# Side chains of a minibinder against a putative pre-16S rRNA nuclease

The target is a putative pre-16S rRNA nuclease from Chloroflexota.

Target sequence: MIGRLLGLDYGERRIGLAISDGLGISARELTILPSRGARQDFAAIIEIAMRERAVGIVVGLPVNPNAPAGIVTQADIVRGWIADLRRETDLPVHEVSEYLSSEEARSMARMLKRRAHEPIDDLAACVILQSFLDARSRP

Starting binder sequence: MKKSQWDSYKTLMNMMIVFAGRKASETDDEEKKEKYEKAQRLFRELADKEYSPDMDAEEISEEFIELIEAVLAIQ

Every structure here is a computed model of binder and target together, and every outcome is a prediction rather than a measurement.

## The binder's first helix and the loop around target Tyr99

What happens with asparagine in place of Arg22, in the binder's first helix? The replacement is predicted to be neutral. Arginine hydrogen-bonds to the backbone of target Leu100, whereas the shorter asparagine only grazes target Tyr99. Binder Lys23 gains a hydrogen bond to target Ser102, which may compensate. The starting design remains the running best.

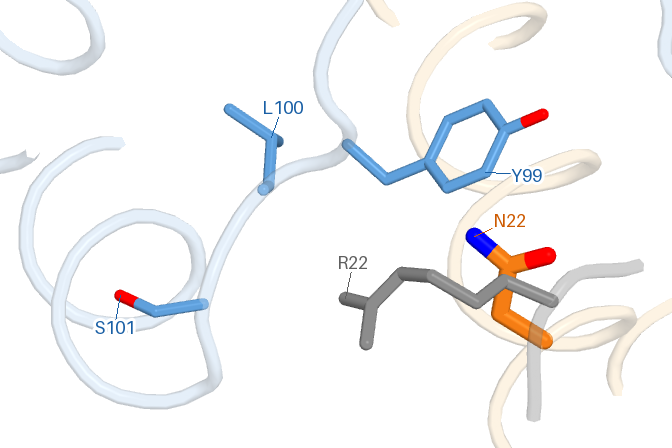
Asparagine (orange, new) in place of binder Arg22 (gray, old), with target Tyr99, Leu100 and Ser101 (blue). Here and below, any dashes link polar atoms that lie close in one sampled model; the discussion ignores those that don't recur across predictions.

What about asparagine in place of Val18, with glutamate in place of Ala57 in the third helix? By the model, binding is about as likely as before. Asn18 hydrogen-bonds to target Glu98, which valine only brushes, while Glu57 finds no steady partner. Losses elsewhere, including binder Gln5's bond to the backbone of target Glu118, may cancel the gain. Neither replacement is kept.

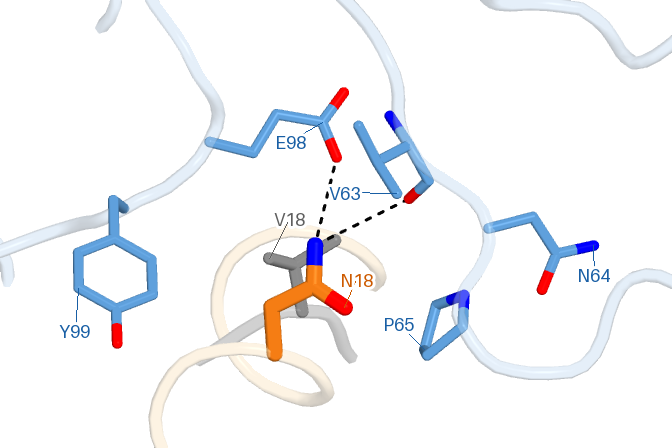
Asparagine in place of binder Val18, with target Val63, Pro65, Glu98 and Tyr99.

And if asparagine in place of Val18 comes with glutamine in place of Lys10 and alanine in place of Ser25? The prediction is again neutral, and the running best stands. Binder positions 10 and 25 have no lasting target contact before or after. This time Asn18 merely skims target Pro65, Ser97 and Tyr99, so its earlier hydrogen bond seems unreliable.

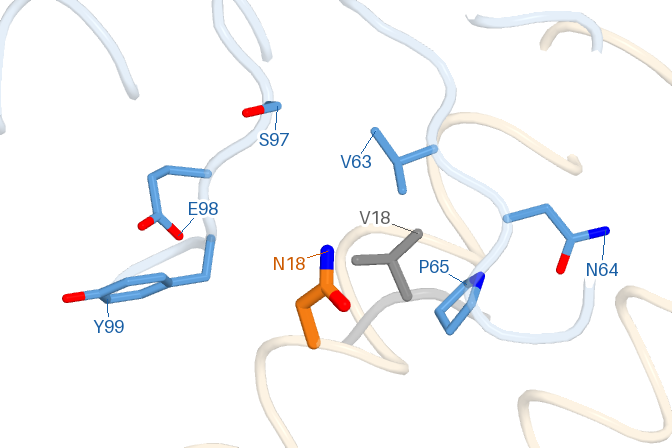
Asparagine in place of binder Val18, with target Pro65, Ser97, Glu98 and Tyr99.

## The target helix from Ser102 to Lys113

How does phenylalanine in place of Leu72 fare, near the end of the binder's third helix? It is predicted to be harmful. Both side chains rest against target Ser102, Ala105 and Arg106, so the partners alone do not explain this. A rigid ring may fit the helical surface less well than branched leucine; farther away, binder Ser8 stops packing against target Asp121.

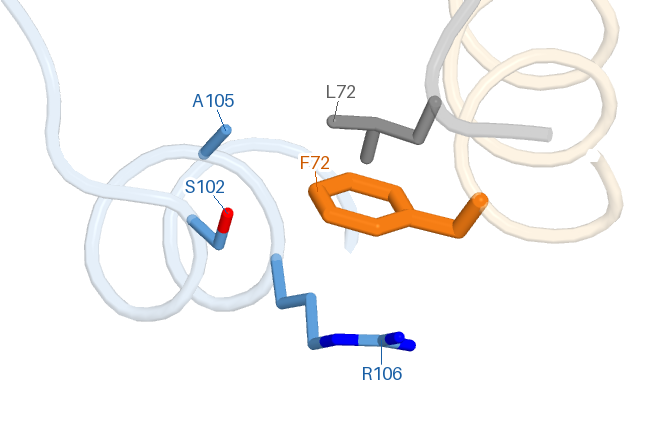
Phenylalanine in place of binder Leu72, with target Ser102, Ala105 and Arg106.

What follows from methionine in place of Gln5 and arginine in place of Met16? This mutant is far less likely to bind, by the model, and cannot be placed reliably on the target. In the running best, Gln5 bonds to the backbone of target Glu118 and Met16 lies against target Ala105 and Met108. Burying a charge in that nonpolar patch is a plausible cause, though neither replacement is tested alone.

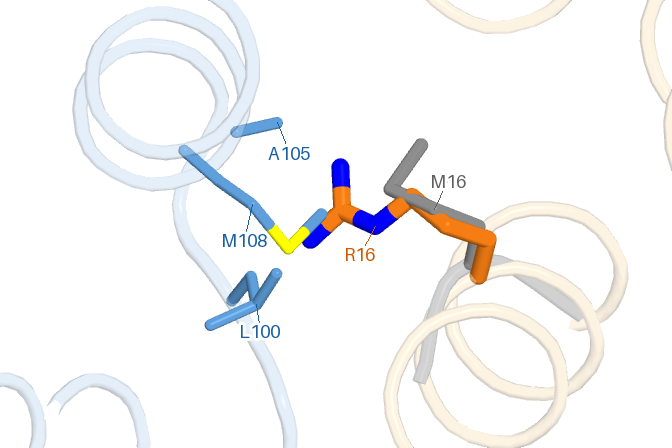
Arginine in place of binder Met16, laid onto the earlier design's pose, with target Leu100, Ala105 and Met108.

What of phenylalanine in place of Ile17, arginine in place of Phe64 and tyrosine in place of Leu72? Together they are predicted to be strongly deleterious, leaving no trustworthy arrangement of the complex. Binder Ile17 has no steady target partner, but Phe64 covers target Leu112 and Leu72 meets target Ala105. Charge at one hydrophobic contact and a bulky, more polar ring at the other could both contribute.

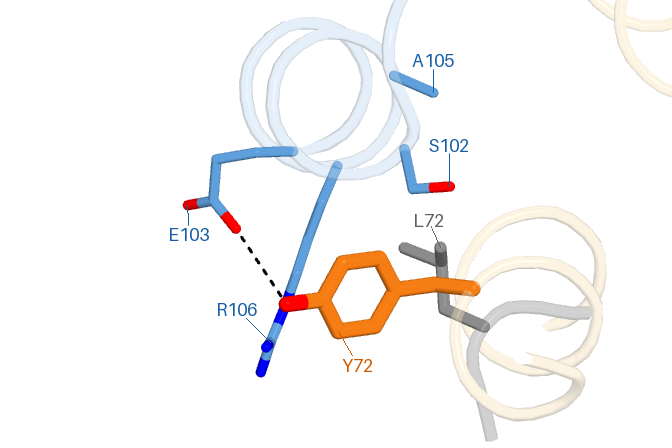
Tyrosine in place of binder Leu72, with target Ser102, Glu103, Ala105 and Arg106.

How does the binder respond to glutamate in place of Ala57 and asparagine in place of Ser61? The pair is predicted to be beneficial, and this mutant becomes the running best. Where the small originals hardly reach the target, Glu57 forms a salt bridge with target Arg115 and Asn61 hydrogen-bonds to the backbone of target Leu112. The first helix adjusts too, with binder Ser8 gaining bonds to the backbone of target Leu123 and Ala124. Glu57 makes no such bridge in the earlier mutant with Asn18, so it may depend on its neighbors.

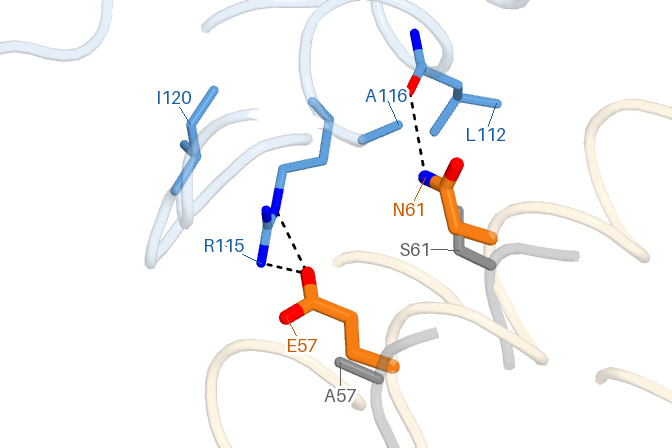
Asparagine in place of binder Ser61 and glutamate in place of Ala57, with target Leu112, Arg115 and Ala116.

From here, what do threonine in place of Lys23 and serine in place of Leu72 do? The model makes binding far less likely and finds no convincing placement. Binder Lys23 only brushes target Ser102, whereas Leu72 nestles against target Ser102, Ala105 and Arg106. Small, polar serine probably leaves that patch uncovered, although threonine's share is unknown.

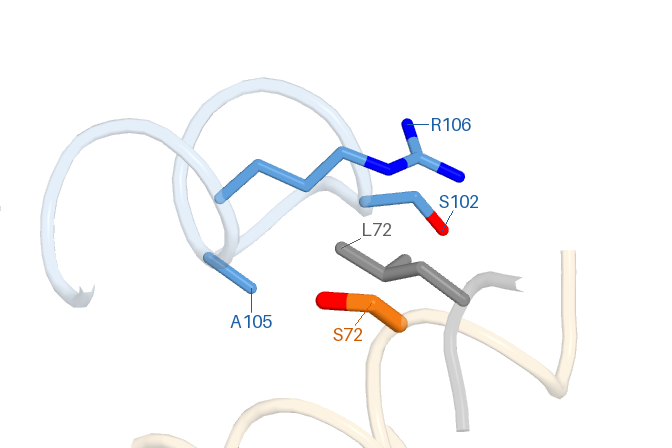
Serine in place of binder Leu72, with target Ser102, Ala105 and Arg106.

What if we combine alanine in place of Tyr9, isoleucine in place of Glu69 and tyrosine in place of Leu72? The predicted harm is large, and the binder's position becomes uncertain. Alanine lacks the ring that lies against target Leu112 and Leu123, and isoleucine cannot keep the salt bridge to target Lys113. Tyrosine brings a ring where phenylalanine is already disfavored. Any of these could matter.

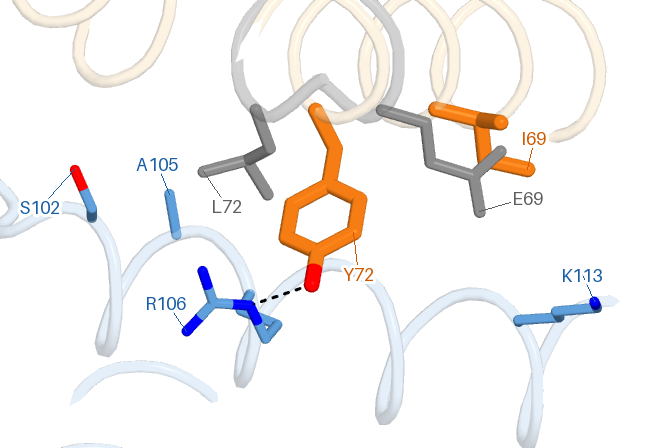
Tyrosine in place of binder Leu72 and isoleucine in place of Glu69, with target Ser102, Ala105, Arg106 and Lys113.

## The region of target Arg13 and Asp121, and the interface rim

What comes of glutamate in place of Gln5, valine in place of Lys32 and leucine in place of Glu50? They are predicted to be helpful, and all three enter the running best. The binder shifts, and position 5 leaves target Asp121 to lightly touch target Arg13 and Arg14, whose positive charges plausibly suit glutamate. Binder Ser4 now packs against target Arg13, binder Asp7 bonds to the backbone of target Glu12, and binder Ser8 exchanges its bonds to target Leu123 and Ala124 for bonding to target Asp9. The second-helix positions 32 and 50 stay off the target, but could act indirectly.

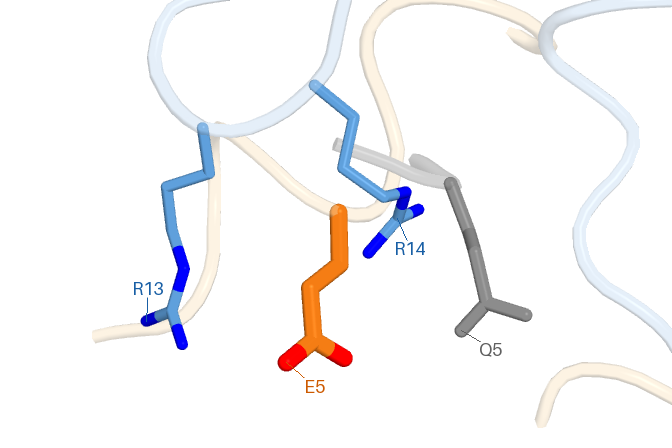
Glutamate in place of binder Gln5, with the old binder laid onto the new pose, beside target Arg13 and Arg14.

How about threonine in place of Ser8 and phenylalanine in place of Tyr9? By the model, this mutant is less likely to bind. Either ring at position 9 rests on target Ile120. Serine, however, hydrogen-bonds to target Asp9 and Asp121, while threonine bonds only to the latter's backbone, and binder Glu5 ends up near that same negatively charged Asp121. Lost bonding and charge repulsion may explain the result.

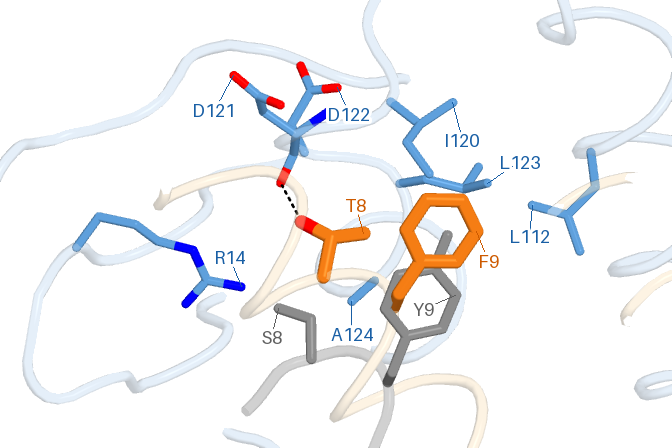
Threonine in place of binder Ser8 and phenylalanine in place of Tyr9, with target Arg14, Ile120 and Asp121.

What does threonine in place of Ser52 do, in a binder loop? It is predicted to be deleterious. Neither residue holds a target contact, yet binder Ser4 and Asp7 lose their contacts with target Arg13 and Glu12. The effect appears indirect, and the contacts do not reveal its route.

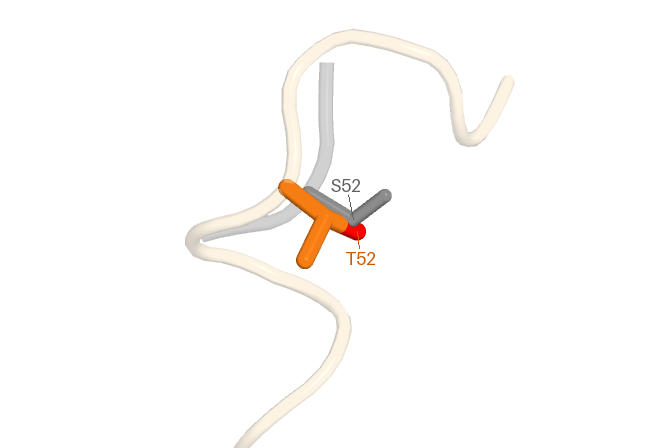
Threonine in place of binder Ser52, with the old binder laid onto the new pose and no target residue close enough to draw.

Where do leucine in place of Arg44, isoleucine in place of Glu58 and valine in place of Asn61 leave us? The set is predicted to be harmless but no improvement, and is not kept. Binder position 44 still grazes target Asn66, and position 58 still leans on target His117. Valine gives up the bond to target Leu112's backbone, perhaps offset as binder Leu12 packs against that residue and binder Lys23 bonds to target Ser102.

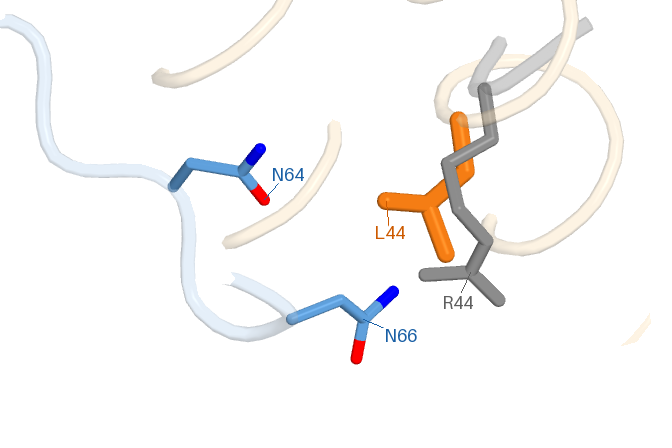
Leucine in place of binder Arg44, with target Asn64 and Asn66.

And lysine in place of Trp6, early in the first helix? Binding becomes less likely, by the model. Neither side chain steadily touches the target, but binder Asp7 loses its bond to target Glu12 and binder Glu58 comes away from target His117. The tryptophan may help support the binder's own shape.

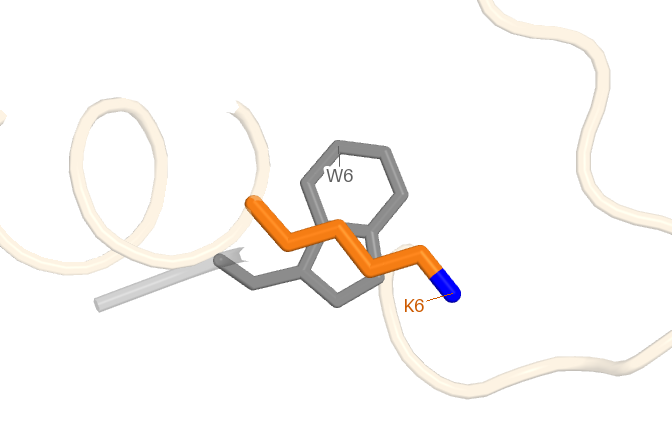
Lysine in place of binder Trp6, with no target residue close enough to draw.

## Along the binder's first and third helices

On this running best, what do glutamine in place of Lys10 and asparagine in place of Val18 bring? Their predicted effect is neutral, and neither is carried forward. Position 10 remains clear of the target. Val18 now sits against target Pro65 and Tyr99, while asparagine only skims target Pro65 and Glu98, suggesting that this packing contributes little.

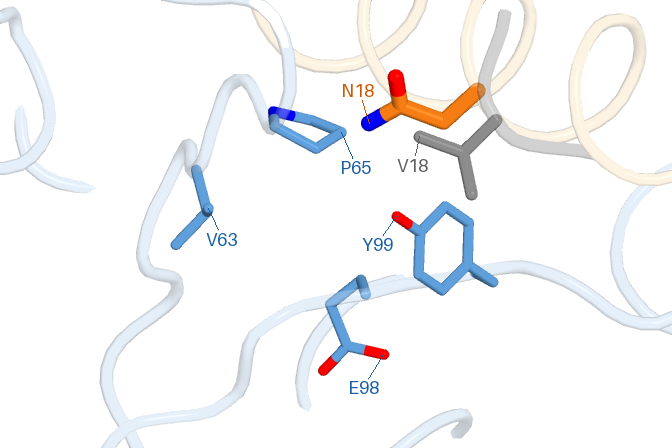
Asparagine in place of binder Val18, with target Val63, Pro65, Glu98 and Tyr99.

What should we expect of tryptophan in place of Met15? The replacement is predicted to be harmful. Methionine lies against target Leu100 and Val127; tryptophan keeps these and also reaches target Val96, Ile128 and Ser131. Touching more does not guarantee fitting better, and this hydrophobic site may accommodate a flexible chain more easily than a broad, rigid ring.

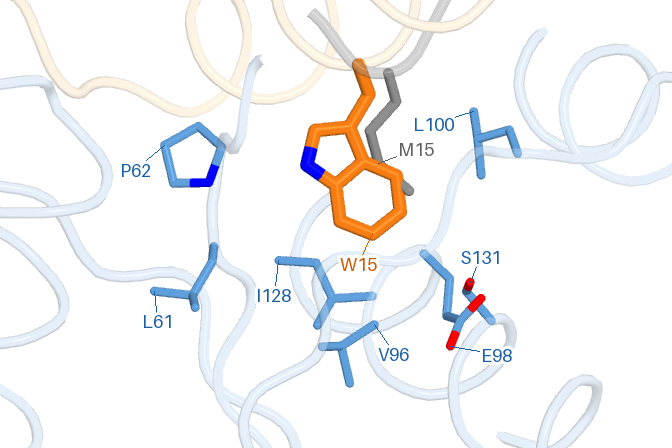
Tryptophan in place of binder Met15, with target Val96, Leu100, Ile128 and Ser131.

How does valine in place of Ile65 turn out, in the third helix? The mutant is more likely to bind, by the model, and becomes the running best. Valine keeps isoleucine's packing against target Leu112 and Lys113, and binder Asn61 gains contact with target Ala116. Being one carbon smaller, valine may let the helix settle more snugly while remaining hydrophobic.

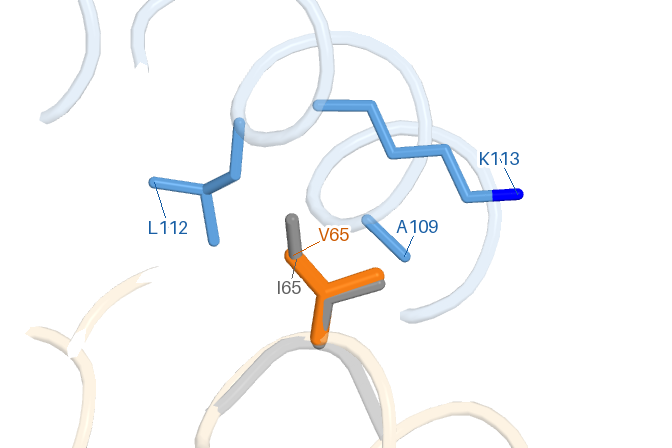
Valine in place of binder Ile65, with target Ala109, Leu112 and Lys113.

What results from isoleucine in place of Thr11 and histidine in place of Leu72? The combination is predicted to be severely deleterious. Ile11 presses against target Pro62 and Ile128, which threonine scarcely reaches. His72 bonds to the backbone of target Arg106 but loses target Ser102, and binder Ile68 comes off target Ala105. A polar ring may disturb this patch, though Ile11 could share the responsibility.

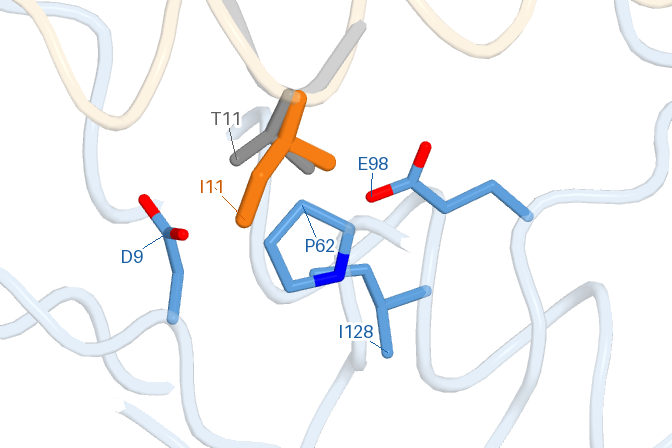
Isoleucine in place of binder Thr11, with target Asp9, Pro62, Glu98 and Ile128.

## The whole interface

The best design overall carries glutamate in place of both Gln5 and Ala57, valine in place of both Lys32 and Ile65, leucine in place of Glu50 and asparagine in place of Ser61. By the model, it is far more likely to bind than the start, and its interface is predicted with confidence.

Final binder sequence: MKKSEWDSYKTLMNMMIVFAGRKASETDDEEVKEKYEKAQRLFRELADKLYSPDMDEEEINEEFVELIEAVLAIQ

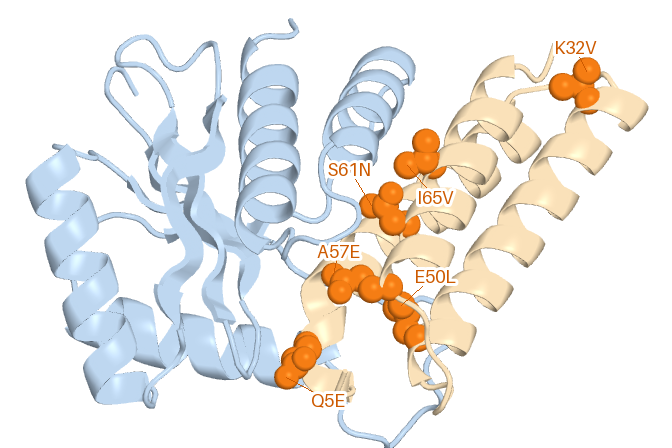
The final complex, with the target pale blue, the binder pale orange and side chains that differ from the start as orange spheres.

The predictions favor a hydrophobic face built from two binder helices. In the first, Leu12, Met15, Met16 and Phe19 cover the target surface around Leu100, Ala105, Met108 and Val127. In the third, Phe64, Val65, Ile68 and Leu72 follow the target helix from Ser102 to Lys113. Fit appears to matter more than bulk: methionine is preferred to tryptophan at 15, valine to isoleucine at 65, and leucine to phenylalanine at 72.

Around that face, they favor complementary polar groups. Binder Ser8 bonds to target Asp9 and Asp121, binder Glu5 lies by target Arg14, and binder Glu69 pairs with target Lys113. Binder Asn61 bonds to the target backbone but appears replaceable, and Glu57's salt bridge is absent from the final model. Binder positions 10, 18 and 22 tolerate the replacements tried.

The predictions argue against replacing Leu72, since every mutant lacking it fares worse, and, less certainly, against arginine at binder positions 16 and 64. They also favor keeping binder Trp6 and Ser52, although neither steadily touches the target.